Q: What chemical problem does this site on a bacterial PqqD family protein pose?

A: It is mostly beta strand, with greasy and aromatic side chains lying among charged ones. A nanobody has to cover the former, accommodate the latter and satisfy exposed backbone groups. All structures and binding effects here are model predictions, not experimental findings.

Q: The target sequence is: MATPARIATDTTLTISSDAVSTSTPGETVILDPASGKYFGLDGVGTRVWELLQTAPTYGTVVATIVDEYDVDADTCERDVRALLVDLRDRGLVRFEGESA

The starting nanobody is: QVQLVESGGGLVQAGGSLRLSCAASGRTISNYLVAWFRQAPGKEREFVAAVIRSGGTMYADSVKGRFTISRDNAKNTVFLQMNSLKPEDTAVYYCAANEYDGSGYFSSDDGYWGQGTQVTVSS

In silico complex, binder last:
Amino acid sequence: MATPARIATDTTLTISSDAVSTSTPGETVILDPASGKYFGLDGVGTRVWELLQTAPTYGTVVATIVDEYDVDADTCERDVRALLVDLRDRGLVRFEGESA
Amino acid sequence: QVQLVESGGGLVQAGGSLRLSCAASGRTISNYLVAWFRQAPGKEREFVAAVIRSGGTMYADSVKGRFTISRDNAKNTVFLQMNSLKPEDTAVYYCAANEYDGSGYFSSDDGYWGQGTQVTVSS
């Protein structure tokens, strides 16, 4: 549980059409109407969520965050992957090729 | 650990107003998302409103335009102003909070919850 699952660079990432979110700069809250639960994102997580709106590849998301935030690439990849796996496990993001 | 106590519930006629308070102790709430949920008898708990750390808000469609969530960090308190109340707003109202702890994400499952305050709207 501590080590997030690997994601292939060319995996396409799509958000659930049912998720509703609101943001201010650097902060996001996502409501999942099916479960009635909320999820909060801040900082880099807010930017990742914005990028997901275009159904990007995993590699594109990581490269964009590394470029925009001038952060260590290995640390960035690990943190972005952990976030994405958590969002997938909660039903908010789908990795292309996975069953719904 | 943050502890939350709701207050301000009661009996009110349809069309009336109530203001709920969620008073926090143990920690300051300035670095927390705070939300209100409600649960009517025989129904699942449902989201009502949230205010994020910077003041952004989100509302369930059923309350949008009638309810206003706000935070007062100096009082360590979050409020829910409920106007134009309807019998279907009758429920126990709970506040919940999550700290922005640097992990980049959190969920309501991992939050702290109050014990609730009853709101009853008579027709």

Both are numbered sequentially, without an antibody numbering scheme. The first design combines L33E, S54N, G104F and D109A. In the binder, L33 rests on target V29 and Y38, S54 hydrogen-bonds to target T24 and E27, G104 pairs with the target backbone at D42, and D109 forms a salt bridge with target K37. Briefly: these changes and binding?

A: They impair it, by prediction. No reliable pose emerges, so the new contacts are unknown. Putting a charge against a greasy patch or removing a salt bridge could each hurt. The start remains the parent sequence, the best so far, on which the next design builds.

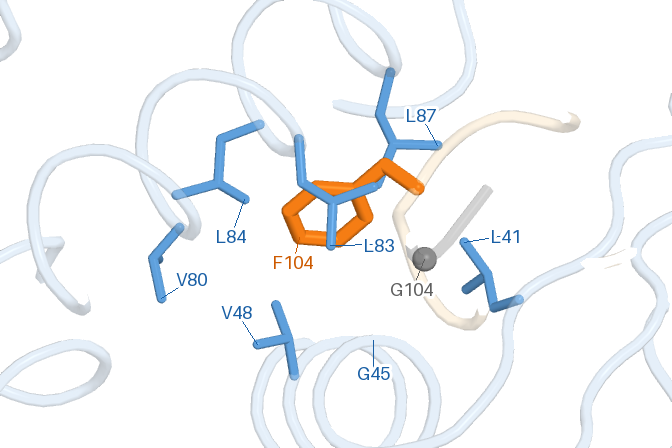
G104F, laid onto the earlier pose near target L41, L83 and L87, with the old side chain gray, the new one orange and target residues blue. Here and below, any dashes link polar atoms that lie close in one sampled model; a bond that most other predictions lack is treated as absent in the text.

Q: Y100, in CDR3, lies against target D42. Should Y100N be avoided?

A: No, it boosts predicted binding and is carried forward. The pose shifts: N100 hydrogen-bonds to target E27, and binder T57 to the target backbone at T22, while binder A35, F37 and F47 leave target Y38. The new polar contacts probably outweigh the lost packing.

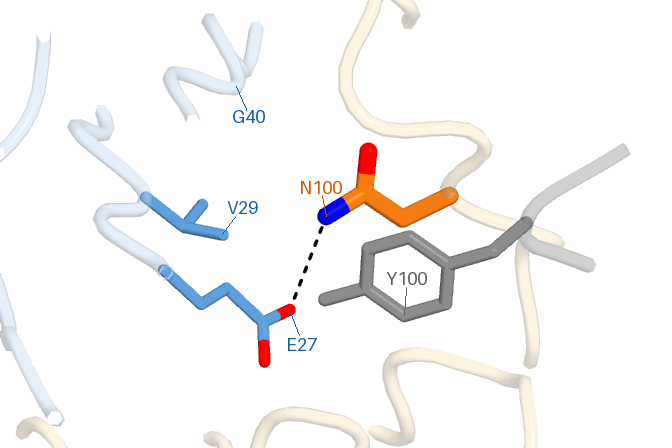
Y100N with target E27, V29 and G40.

Q: G56 grazes target T22 and T24, and Y105 now lies against target K37, F39 and R90. Are G56S and Y105F likely to make the binder stickier?

A: No, it is predicted to be less sticky. In a shifted pose, S56 only brushes target T24, and F105 meets target F39, L41, L87 and R90. Binder S54 loses a hydrogen bond to target E27, which may offset the greasier contact, though neither change is tested alone.

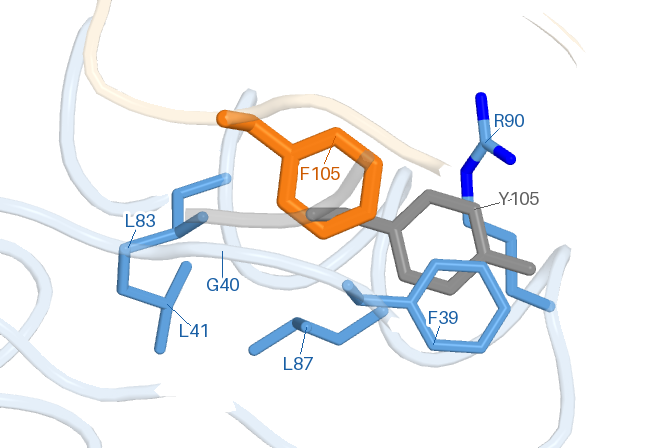
Y105F with target F39, L41, L87 and R90.

Q: F106 packs against target Y38 and pairs with its backbone, while S108 hydrogen-bonds to the target backbone at G36. Briefly: F106V with S108W, and binding?

A: Predicted binding is impaired. V106 keeps both kinds of contact. W108 leans on target G36 and Y38 and still bonds to G36, but the backbone-to-backbone pairing is lost. A smaller residue at 106 or a bulky one at 108 could be responsible.

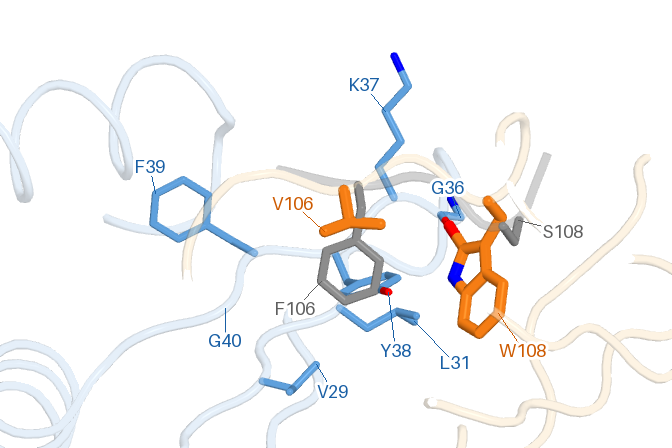
F106V and S108W with target G36, K37 and Y38.

Q: N100 hydrogen-bonds to target E27. Should N100W be avoided?

A: Yes, predicted binding drops. W100 spreads over target E27, G40, L41 and D42 without that bond, the pose moves, and binder G104 loses its backbone pairing with target G40. The extra surface apparently does not repay the lost hydrogen bonds.

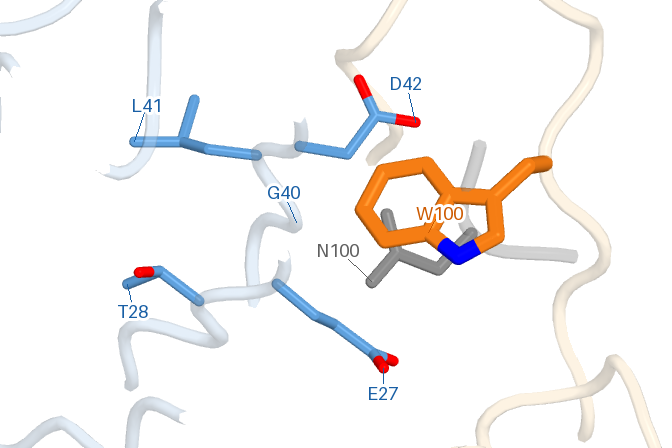
N100W with target E27, G40, L41 and D42.

Q: S54, in CDR2, touches and hydrogen-bonds to target T24 and E27. Is S54A likely to make the binder stickier?

A: No, it is expected to be less sticky. A54 merely rests on target T24, and binder S108 loses its backbone pairing with target G36. In this parent sequence, a methyl group seems a poor substitute for the serine's polar contacts.

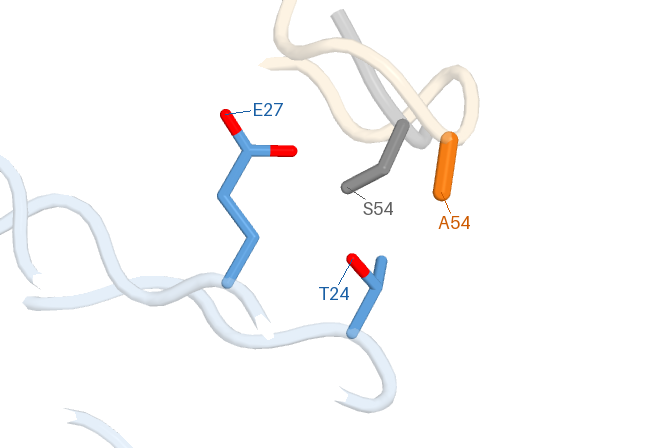
S54A with target T24 and E27.

Q: T28 has no lasting target contact, and Y105 lies against target K37, F39 and R90. Briefly: T28S with Y105E, and binding?

A: They improve it, in the model, and both are kept. S28 stays clear of the target, E105 lies against target K37, and binder N98 gains a hydrogen bond to target Y38. An acid plausibly suits the positive charges of target K37 and R90, although this pair of changes cannot establish that.

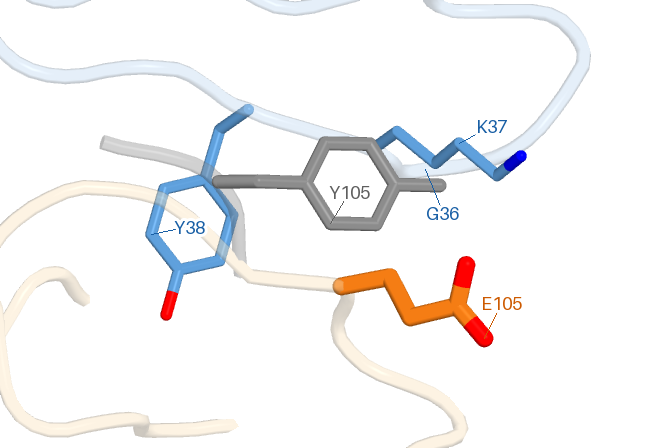
Y105E with target G36, K37 and Y38.

Q: E105 now touches target K37. Should E105Q be avoided?

A: Yes, computed binding drops. Q105 moves to target L41, the pose shifts, and binder T57 loses its bond to target T22. Glutamine has nearly the shape of glutamate but no charge, which suggests that the negative charge matters here.

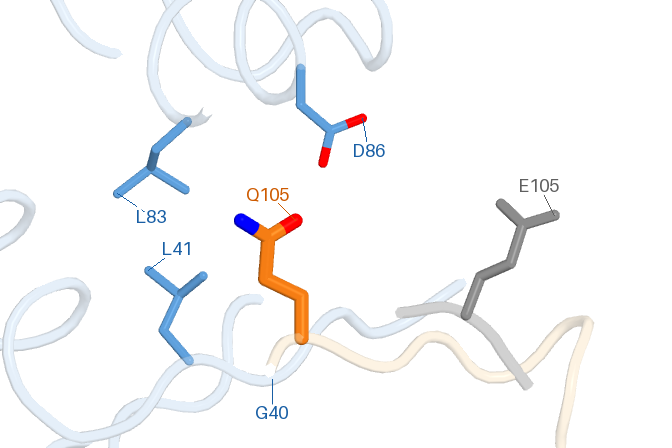
E105Q with target G40, L41, L83 and D86.

Q: N98 packs against target Y38 and hydrogen-bonds to it. Is N98G likely to make the binder stickier?

A: No, predicted binding is about unchanged, and the parent sequence keeps N98. G98 hardly reaches target Y38, so the asparagine's contacts seem to add little. A hydrogen bond can be worth little when it only replaces one to water.

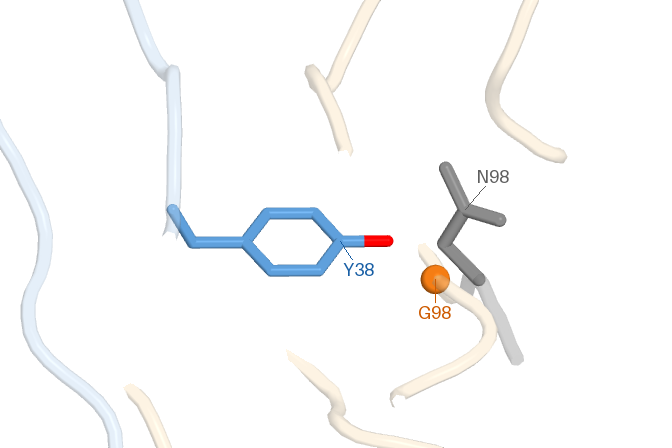
N98G with target Y38.

Q: S108 has no lasting target contact in this parent sequence. Briefly: S108A and binding?

A: It improves predicted binding and is carried forward. A108 packs against target Y38 and pairs with the target backbone at G36. Binder G104 regains its pairing with target G40, while binder N98 lets go of target Y38. A small nonpolar side chain may help CDR3 settle along the strand.

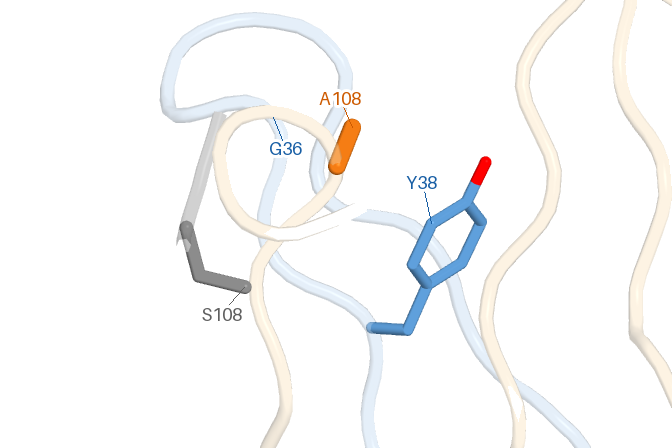
S108A with target G36 and Y38.

Q: G56 grazes target T22 and T24, T57 has a backbone hydrogen bond with target T22, N100 now just brushes target E27, and G102 skims target G40 and L41. Should the combination of G56Y, T57N, N100G and G102Y be avoided?

A: Yes, predicted binding drops sharply. Y56 covers target T22, S23 and T24, N57 keeps the backbone bond, and G100 makes no lasting contact. Y102 lies on target E27 and V29 and pairs with target G40. Binder S54 loses its hydrogen bonds to target T24 and E27, perhaps displaced by the new rings, but no single change can be blamed.

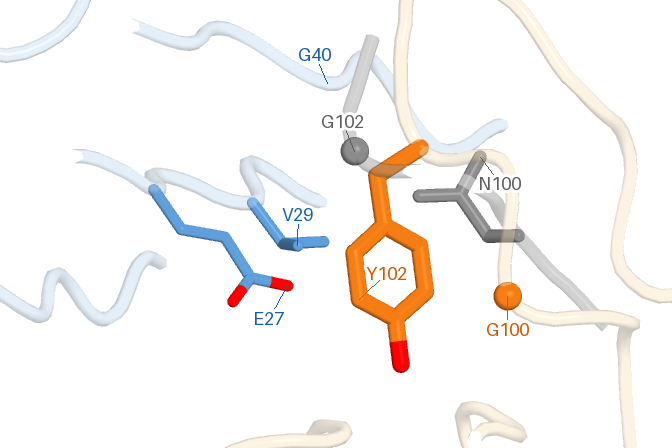
G102Y and N100G with target E27, V29 and G40.

Q: L33, in CDR1, rests on target V29 and Y38. Is L33Y likely to make the binder stickier?

A: No, it is predicted to be far less sticky. Y33 keeps both contacts and adds a hydrogen bond to target E27. However, binder S54 loses its backbone bond with target E27, and binder M58 leaves target Y38. The ring may fit this space less well than leucine.

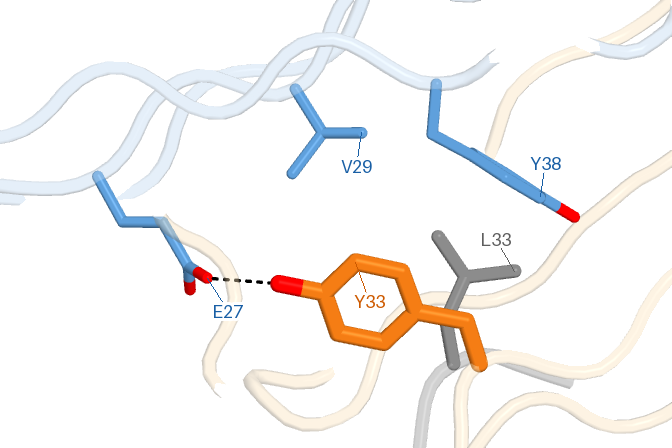
L33Y with target E27, V29 and Y38.

Q: S54 hydrogen-bonds to target T24 and E27, N100 brushes target E27, S103 skims target G40, L41 and D42, and G111 has no lasting contact. Briefly: S54G, N100Y, S103P and G111A, and binding?

A: Together they improve predicted binding, and all are kept. G54 only grazes target T24, P103 rests on target D42, and A111 stays off the interface. The restored Y100 now hydrogen-bonds to target E27 and covers E27 and V29, unlike at the start. It may take over from the serine, and proline may stiffen CDR3, but the credit cannot be divided.

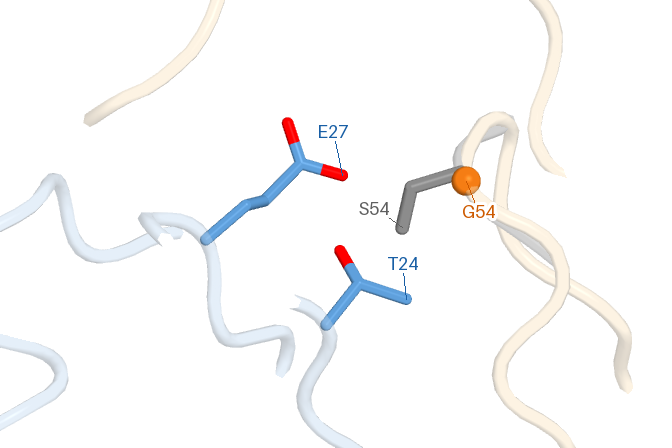
S54G with target T24 and E27.

Q: Of its target neighbors, L33 now touches just Y38. Should L33F be avoided?

A: Yes, predicted binding falls steeply. F33 touches target V29 as well as Y38, so the contacts do not explain the loss. Since tyrosine also fares badly, ring shape is a likelier cause than the hydroxyl.

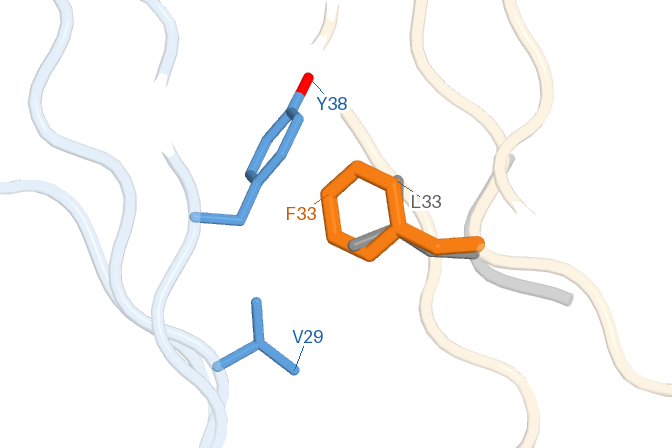
L33F with target V29 and Y38.

Q: I29 has no lasting target contact, and Y100 bonds to target E27 and covers target V29. E105 now forms salt bridges with target K37 and R90, and F106 packs and pairs with target Y38. Are I29F, Y100W, E105R and F106L likely to make the binder stickier?

A: No, it is expected to be much less sticky. F29 stays off the target, and L106 keeps the Y38 contacts. W100 lies on target V29 and G40 without the E27 bond. R105 meets target F39 and R90, replacing salt bridges with neighboring positive charges. That repulsion is a plausible culprit, though it is not isolated.

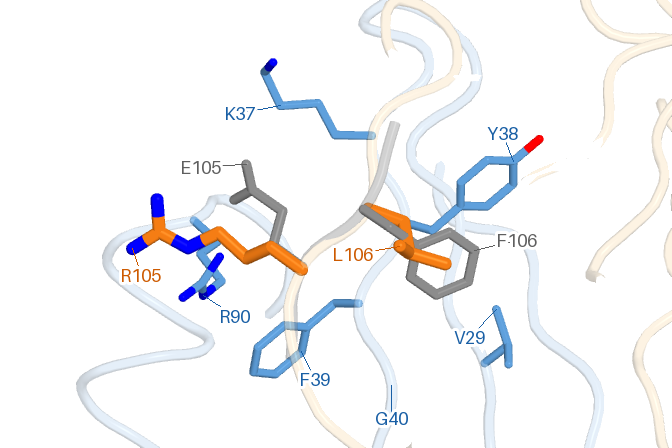
F106L and E105R with target K37, Y38, F39 and R90.

Q: L33 still rests on target Y38. Briefly: L33G and binding?

A: It severely impairs predicted binding. G33 makes no lasting target contact, probably leaving a gap and perhaps loosening CDR1. With both rings also disfavored, the position seems to need a medium-sized aliphatic side chain.

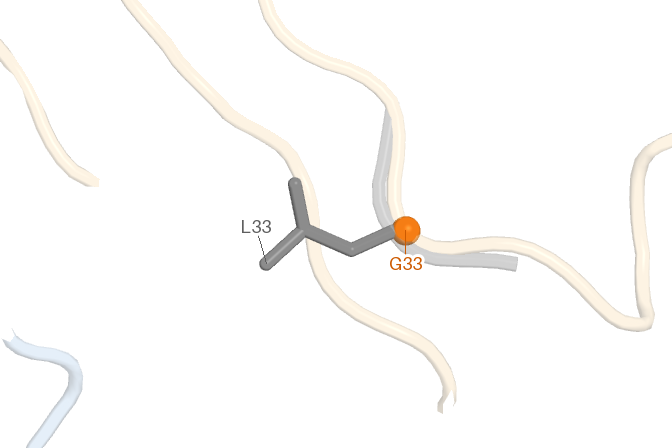
L33G, with no target residue near enough to be drawn.

Q: G104 pairs with the target backbone at G40. Should G104R be avoided?

A: Yes, modelled binding drops. R104 keeps the pairing, and binder P103 gains contact with target L41, so the contacts offer no explanation. Glycine may allow a backbone shape that arginine adopts less easily.

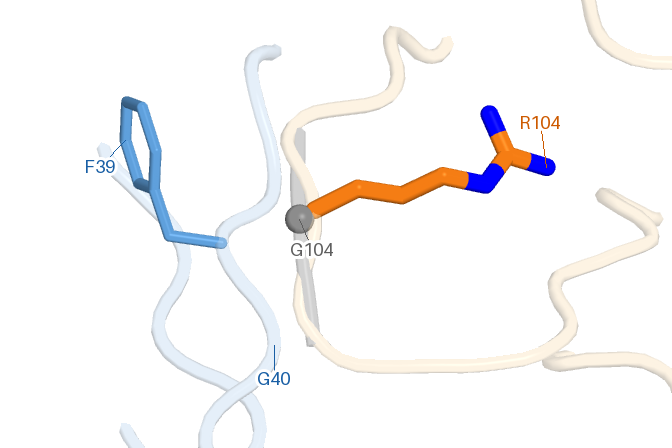
G104R with target F39 and G40.

Q: Y100 bonds to target E27 and covers E27 and V29, while A108 pairs with the target backbone at G36. Are Y100N and A108Y likely to make the binder stickier?

A: No, it is predicted to be far less sticky. N100 keeps the hydrogen bond but loses the packing. Y108 keeps the pairing and presses on target G36 and Y38. Either bulk at 108 or the missing ring at 100 could be costly, and the earlier gain from Y100N comes in a different parent sequence.

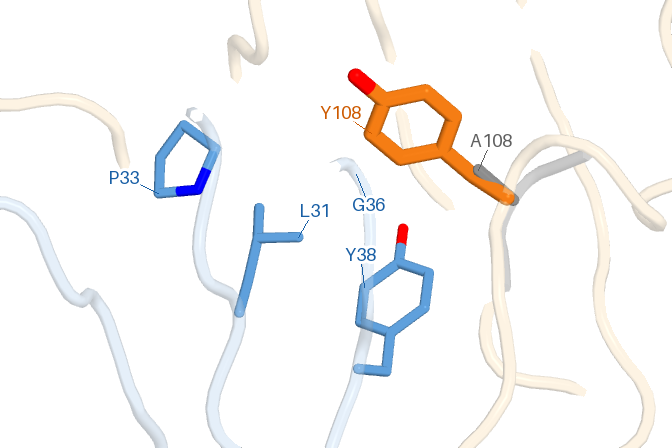
A108Y with target L31, P33, G36 and Y38.

Q: Which design comes out best overall?

A: The one carrying T28S, S54G, S103P, Y105E, S108A and G111A, with tyrosine back at 100. It is predicted to bind far better than the start, with a confidently modelled interface.

Its sequence is: QVQLVESGGGLVQAGGSLRLSCAASGRSISNYLVAWFRQAPGKEREFVAAVIRGGGTMYADSVKGRFTISRDNAKNTVFLQMNSLKPEDTAVYYCAANEYDGPGEFSADDAYWGQGTQVTVSS

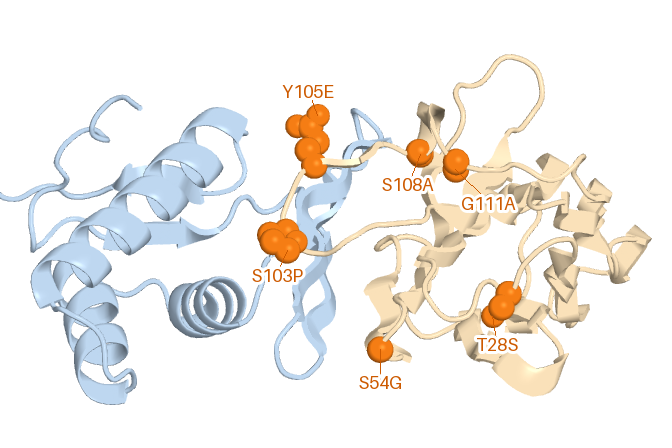
The whole final complex, with the target pale blue, the binder pale orange and side chains that differ from the start as orange spheres.

Q: What does this target want from a binder?

A: The predictions favor a CDR3 that pairs backbone to backbone along the target strand, with binder G104, F106 and A108 meeting target G40, Y38 and G36. They favor glycine at 104, alanine at 108, and glutamate at 105 facing target K37 and R90. Position 100 does best with a side chain that hydrogen-bonds to target E27, which in the final setting is a tyrosine that also covers target V29.

Leucine is clearly preferred at binder position 33, where it joins binder M58 and F106 on target Y38. Binder F47, I52 and M58 cover the surface around target T22, V29 and L31, binder R53 forms a salt bridge with target E27, and binder T57 bonds to target T22, though none of these is changed alone.

The predictions argue against rings or glycine at binder position 33, alanine at 54, tryptophan at 100, arginine at 104 and loss of the acid at 105. Large rings at 108 are also suspect, although they appear only alongside other changes.